Tuning a minibinder against peptidyl-tRNA hydrolase

A lysine on a strand of peptidyl-tRNA hydrolase stood out at the binding site, its long, charged side chain lying beside a largely nonpolar surface. The starting binder was a helical protein of 65 residues. All the structures and binding effects described here were computed, and none was measured.

Target sequence: MVLVARKDLKLSAGKLAVQCAHAATSCTLVATRNEKRLFERWKNNGARKICLQVDNLQSLQVIAGQAQSANLITHIVKDAGHTEIPPGTVTVLGIGPGPRRSIDAIVRELKPY

Starting binder: GVEEAIEEAMEIVANMSTEDLEIFAKYFEFLDEPGADIEELKKFMSEEQLKRLREILREKFGIEI

A model of the two together, with the target as the first chain:
Amino acid sequence: MVLVARKDLKLSAGKLAVQCAHAATSCTLVATRNEKRLFERWKNNGARKICLQVDNLQSLQVIAGQAQSANLITHIVKDAGHTEIPPGTVTVLGIGPGPRRSIDAIVRELKPY
Amino acid sequence: GVEEAIEEAMEIVANMSTEDLEIFAKYFEFLDEPGADIEELKKFMSEEQLKRLREILREKFGIEI
């Protein structure tokens, strides 16, 4: 599982951690419902998870489009206006769990957060 | 720092049961609504689910509801 977070938003550690938890929860739940074999494989292999960064919304949207086109589990988290940023601001993209090679092909050039 | 907080949050989610994930997903779906009020969340959760959500948020994220 990969999370792609917007570093340009400069969210506090606590707020960003909750946004990442949101994305991870939604992606994992989809996997348990629709991709049970992928979920079990991911969990049995140590539930691999990594947070990567992008510098702007456009870069996040490109990564999301590539993941969606590859039929990977995706979830886009938007802030609902309970923070210091405008309502509907995209914060985190969740990808997977899924085939490691398919995910790596999309995110391999992204830096760790 | 920030990197460690994110890693902790992701580890917490990765170790949740399916039942806990469903509770947490309802919480996040509710938070996606503009003007969400915590009293409205109670309409979508049983007393048992709300108790469990409150435990997770307090113990794992330091959040009181």

Each design made replacements in the best binder so far, called the template.

The first design changed Val13 to Ile, Glu22 to Thr and Ile63 to Met. Val13 had rested on target Ala21, Ala24 and Thr25, Glu22 had met target Leu29, and Ile63 had grazed target Val18. I'd call the combination a predicted loser for binding, and it was dropped. No reliable bound arrangement emerged, so contacts could not explain the loss.

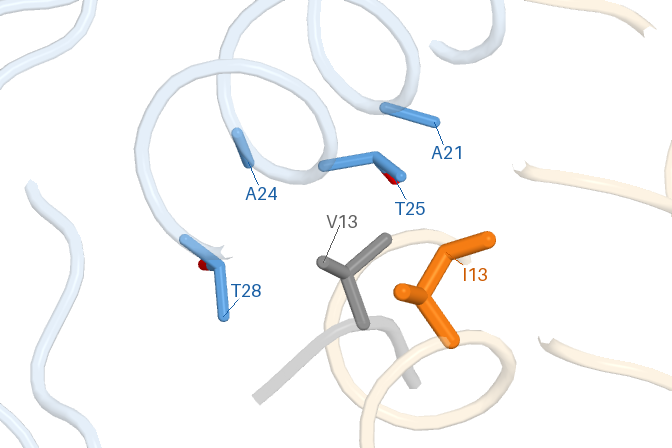
Val13 to Ile, with the old side chain gray, the new one orange, and target Ala21, Ala24, Thr25 and Thr28 blue. The close-ups each come from a single predicted structure, whose polar contacts are dashed; the discussion ignores those that don't recur across predictions.

Next came Glu3 to Pro and Met10 to Leu in the first helix. Glu3 had brushed target Tyr113, while Met10 had lain against target Leu3 and Lys49. In the model, this variant looked like a far better binder and became the template. Leu10 added target Cys20 to those contacts, Pro3 remained peripheral, and the binder's Ala14 backbone gained a hydrogen bond to target Lys43. Branched leucine may have fitted the nonpolar patch better, though neither replacement was tested alone.

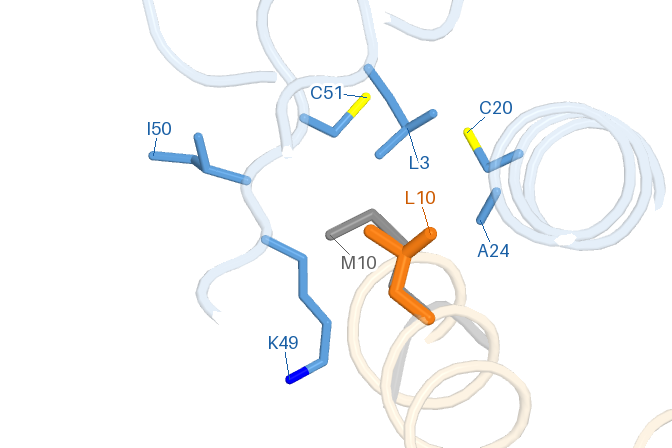
Met10 to Leu beside target Leu3, Cys20 and Lys49.

The second helix received Thr18 to Ile, Ala25 to Gln and Leu31 to Met. Thr18 had lacked a steady partner, Ala25 had skimmed target Thr25 and Leu29, and Leu31 had grazed target Ala80 and His82. These replacements were expected to raise affinity and were kept. Ile18 reached target Thr32, Gln25 leaned on target Leu29, and Met31 made a backbone hydrogen bond to target His82. Together they probably seated this helix more fully.

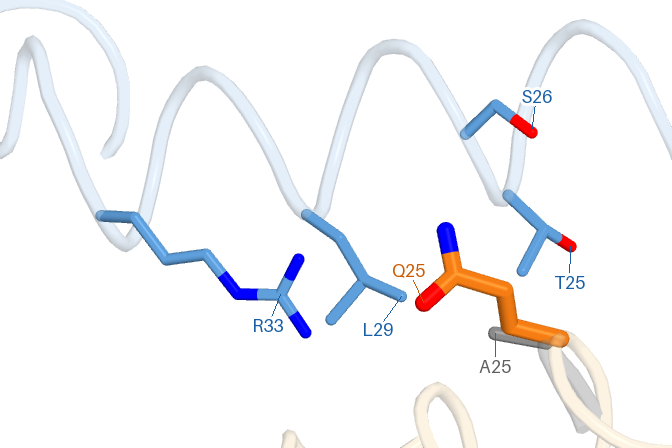
Ala25 to Gln near target Thr25, Ser26 and Leu29.

Another design combined Val2 to Ala, Leu10 to Tyr, Glu33 to Asp and Phe61 to Tyr. On the target, Val2 had touched Ala13 and Tyr113; Leu10, the Leu3 patch; Glu33, the edge of Ala80; and Phe61, Ala21. Predicted binding was far weaker than the template's. Tyr10 left target Leu3 and Cys20 to hydrogen-bond with the backbone of target Ala47, and binder Glu11 lost its salt bridge to target Lys49. Tyrosine may have been too bulky for the patch, although its effect was not isolated.

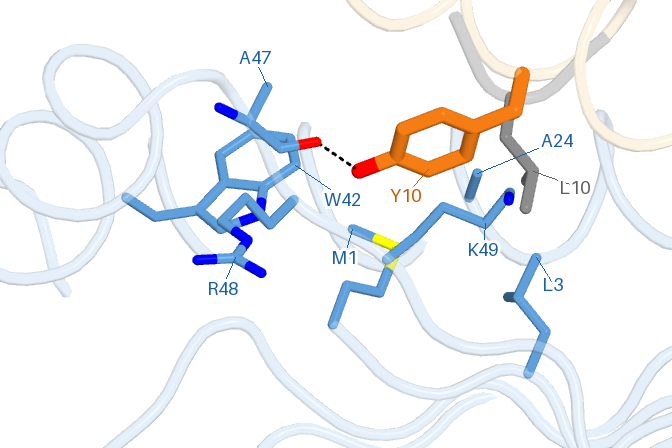
Leu10 to Tyr among target Leu3, Ala24, Ala47 and Lys49.

Ala14 to Leu, Leu21 to Phe and Phe28 to Met followed. Ala14 had contacted target Lys43 and Lys49; Leu21, target Thr25, Thr28 and Leu29; and Phe28, target Val18, Ala21 and His22. I'd call this set a heavy loser in predicted binding. The binder could not be placed with confidence, perhaps because the enlarged side chains crowded the interface.

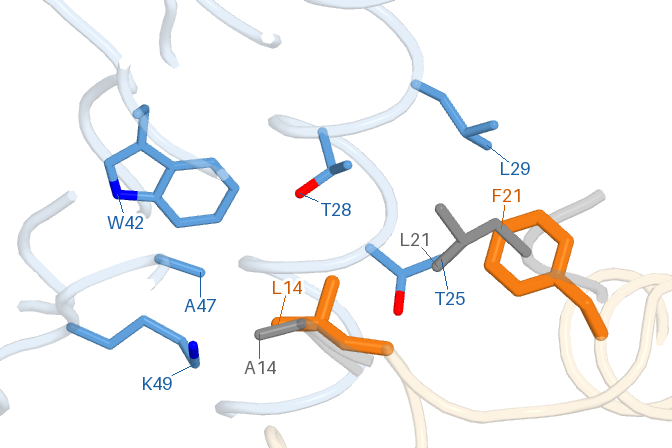
Leu21 to Phe and Ala14 to Leu, with target Thr25, Thr28, Leu29 and Lys49.

Ala14 to Ser, made alone, altered the small side chain resting on target Lys49. The modelled variant looked like a worse binder than the template. Ser14 kept the backbone bond to target Lys43 and hydrogen-bonded to Lys49, but binder Glu11 lost its packing and salt bridge there. The new bond apparently did not repay that loss.

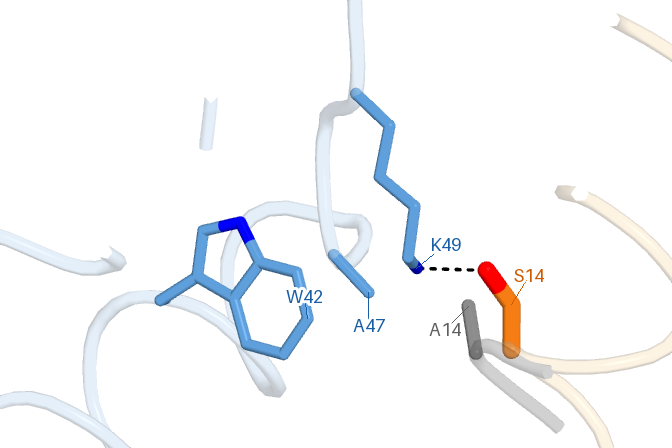
Ala14 to Ser beside target Trp42, Ala47 and Lys49.

Val2 to Ala shortened a side chain lying against target Ala13 and Tyr113. It was expected to leave affinity about intact, and the template stayed unchanged. Alanine reached both partners, suggesting that valine's extra carbons contributed little.

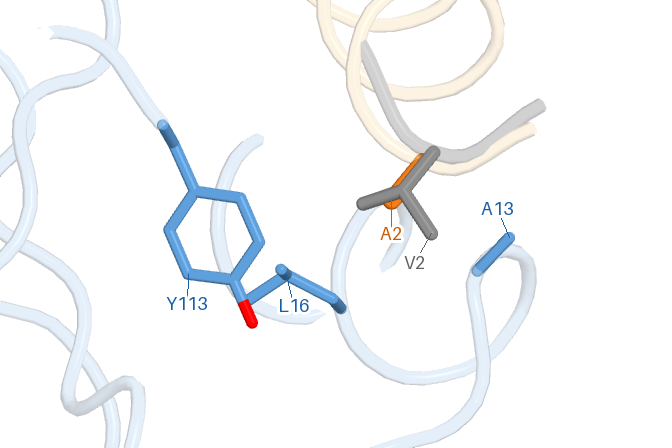
Val2 to Ala near target Ala13, Leu16 and Tyr113.

The next design carried Gly1 to Ala, Glu22 to Tyr and Met31 to Ser. Gly1 had brushed target Ala13, Glu22 had touched target Leu29 and formed a salt bridge with target Arg33, and Met31 had bonded to target His82. The computed association was far weaker than the template's. Tyr22 retained Leu29 without the salt bridge, and Ser31 lost the backbone hydrogen bond. Either loss could have mattered.

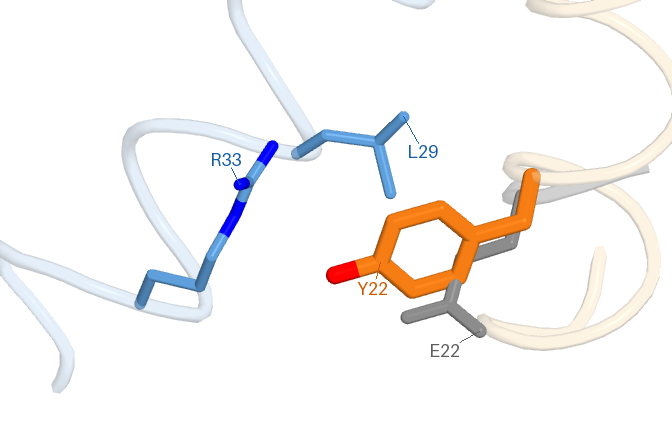
Glu22 to Tyr beside target Leu29 and Arg33.

Val2 to Ala returned with Lys26 to Met, Glu33 to Leu and the binder's Lys43 to Asn. Val2 had contacted target Ala13 and Tyr113, Glu33 had grazed target Ala80, and neither lysine had held a steady contact. I'd call this design a predicted winner for binding, and all four replacements entered the template. Ala2 kept its partners, the other three made no lasting contact, and binder Met31 settled against target His82. Since Ala2 alone had been neutral, the others probably helped indirectly.

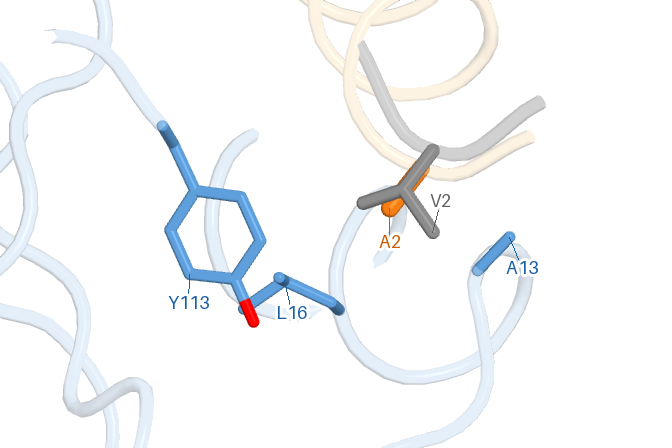
Val2 to Ala with target Ala13, Leu16 and Tyr113.

Glu11 to Arg reversed the charge paired with target Lys49. In the prediction, this variant looked like a poorer binder than the template. Arg11 found no steady partner, and binder Ala14 also lost contact with Lys49. Exchanging an attraction for repulsion between positive charges was the likely cause.

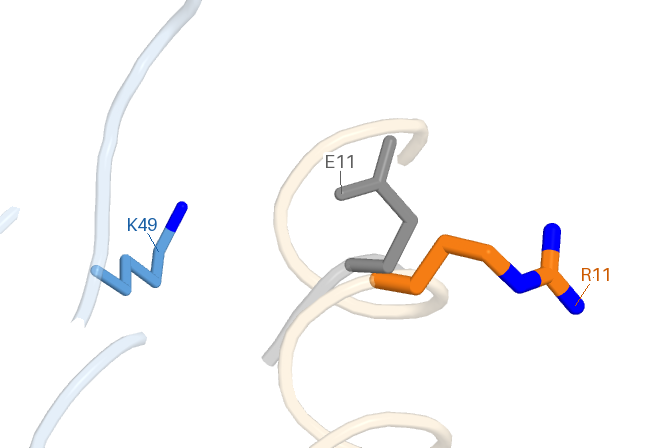
Glu11 to Arg beside target Lys49.

Leu10 to Ile, Glu11 to Asp, Met16 to Asp and Phe24 to Ile came together. Leu10 had occupied its nonpolar patch, Glu11 had paired with target Lys49, Met16 had lacked a partner, and Phe24 had skimmed target Ala21 and Thr25. The set was expected to lower affinity sharply. Ile10 gained a backbone hydrogen bond to target Lys49 but lost target Cys20, while Asp11 formed no salt bridge. Aspartate, a carbon shorter than glutamate, may have lacked the reach, though the other replacements could have contributed.

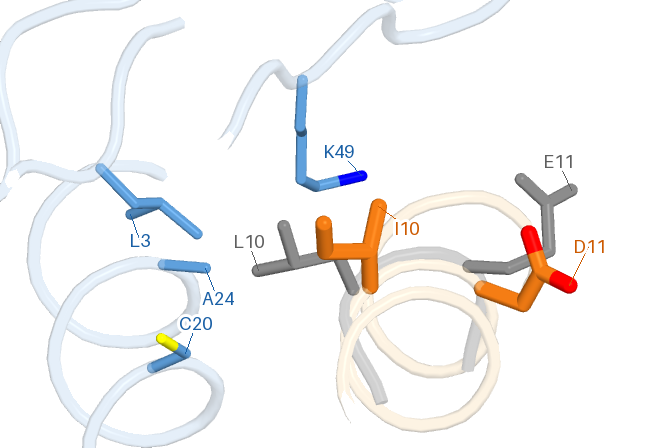
Leu10 to Ile and Glu11 to Asp near target Leu3, Cys20, Ala24 and Lys49.

Lys60 to Gly removed a fourth-helix side chain with no steady target contact. Predicted binding was stronger than the template's, and the replacement was carried forward. Gly60 made no steady contact either, so the interface offered no explanation.

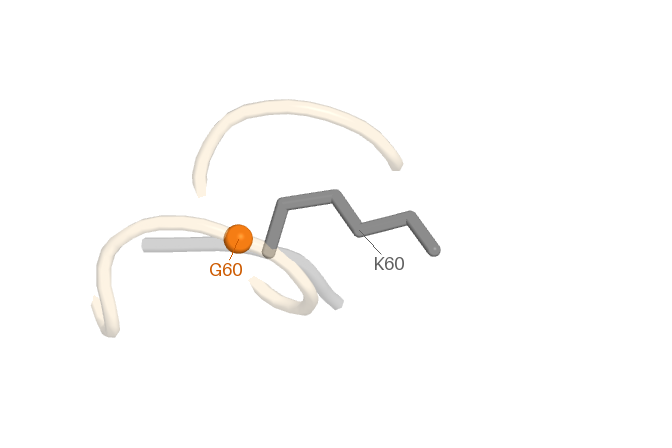
Lys60 to Gly, with no target residue close enough to draw.

A further design joined Pro3 to Lys, Gln25 to Leu, Met31 to Leu and Glu39 to Ser. Gln25 had by then formed a hydrogen bond to target Ser26, and Met31 had held target His82. Pro3 had only brushed target Tyr113, and Glu39 had lacked a partner. I'd call the group a loser for modelled binding. Leu25 kept target Leu29 but lost Ser26, and Leu31 lost His82. The missing hydrogen bonds plausibly contributed.

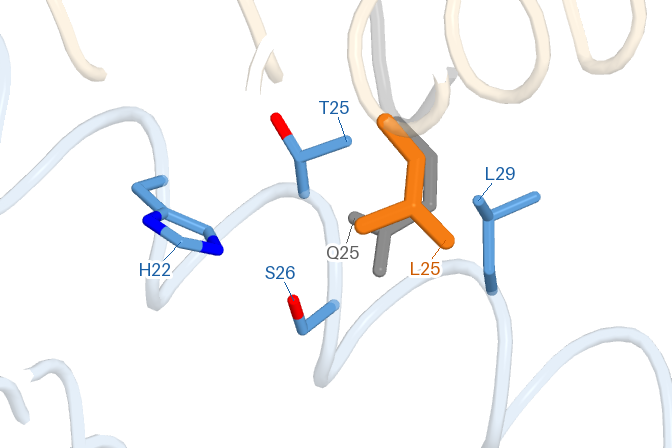
Gln25 to Leu near target His22, Thr25, Ser26 and Leu29.

Then came Ala5 to Val, Glu11 to Asp, Leu21 to Asn and Phe61 to Trp. On the target, Ala5 had touched Ala13; Glu11, Lys49; Leu21, the surface around Thr28; and Phe61, Ala21. The computed variant looked like a far worse binder than the template. With no dependable complex to inspect, placing polar asparagine at a leucine packing site was only one possible cause.

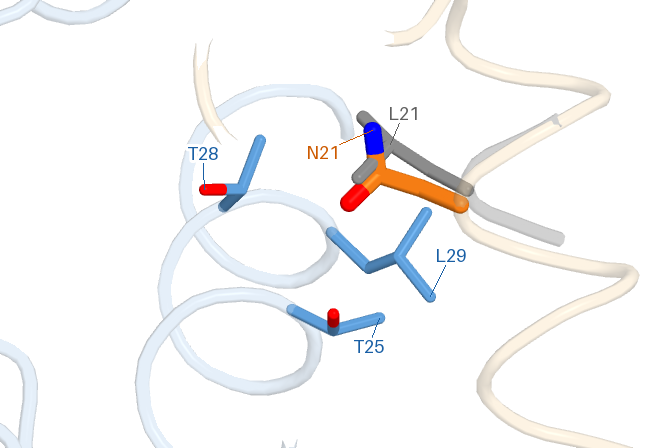
Leu21 to Asn beside target Thr25, Thr28 and Leu29.

Ala2 to Lys, Ala9 to Ser and Phe28 to Leu were tried together. Ala2 had met target Ala13 and Tyr113; Ala9, target Ala17; and Phe28, target Ala21 and His22. These replacements were expected to lower affinity greatly. Lys2 and Ser9 hydrogen-bonded to the target backbone at Leu11 and Ala17, respectively, but Leu28 lost target Ala21, and binder Glu11 and Ala14 parted from target Lys49. The binder may have shifted, trading established contacts for less useful ones.

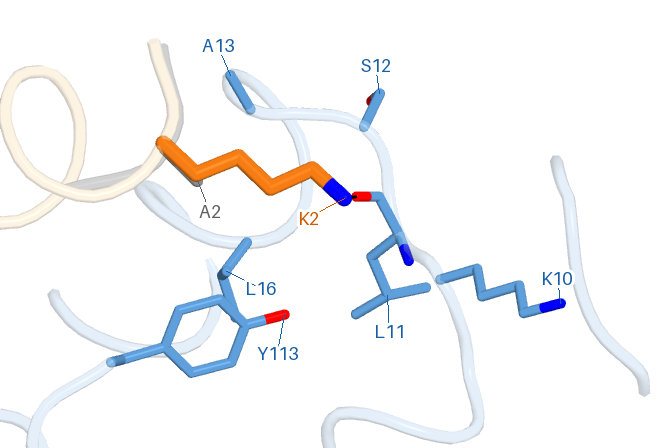
Ala2 to Lys among target Leu11, Ser12, Ala13, Leu16 and Tyr113.

Leu21 to Tyr changed the side chain nestled against target Thr25, Thr28 and Leu29. The predicted bond with the target was far weaker than the template's. Tyr21 lost Thr25, binder Ile18 left target Thr32, and binder Glu11 no longer packed against target Lys49. The large ring probably fitted poorly where leucine had sat.

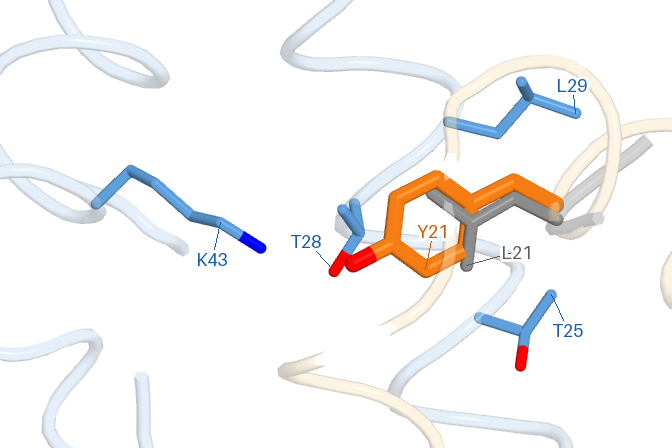
Leu21 to Tyr beside target Thr25, Thr28, Leu29 and Lys43.

The best design overall was the template that acquired Gly60, predicted to bind far better than the starting binder. It also carried Ala2, Pro3, Leu10, Ile18, Gln25, Met26, Met31, Leu33 and Asn43.

Final binder: GAPEAIEEALEIVANMSIEDLEIFQMYFEFMDLPGADIEELKNFMSEEQLKRLREILREGFGIEI

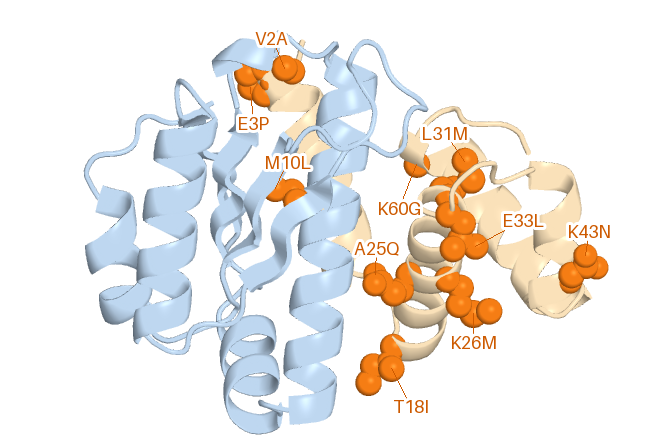
The final complex, with the target pale blue, the binder pale orange and side chains differing from the start as orange spheres.

The predictions favored an interface carried mainly by the binder's first two helices. The first placed nonpolar Ile6 and Leu10 against target Cys20, Val13 against target Ala24, and small alanines at positions 5, 9 and 14. Glu11 supplied a long acidic partner for target Lys49, while position 2 accepted alanine or valine.

In the second helix, the predictions favored aliphatic Leu21, with Ile18, acidic Glu22, hydrogen-bonding Gln25, aromatic Phe28 and Met31, although those five were changed only in combinations. They disfavored a positive charge at binder position 11, serine at 14 and tyrosine at 21. Designs that gained hydrogen bonds while giving up the salt bridge to target Lys49 were consistently predicted to bind worse.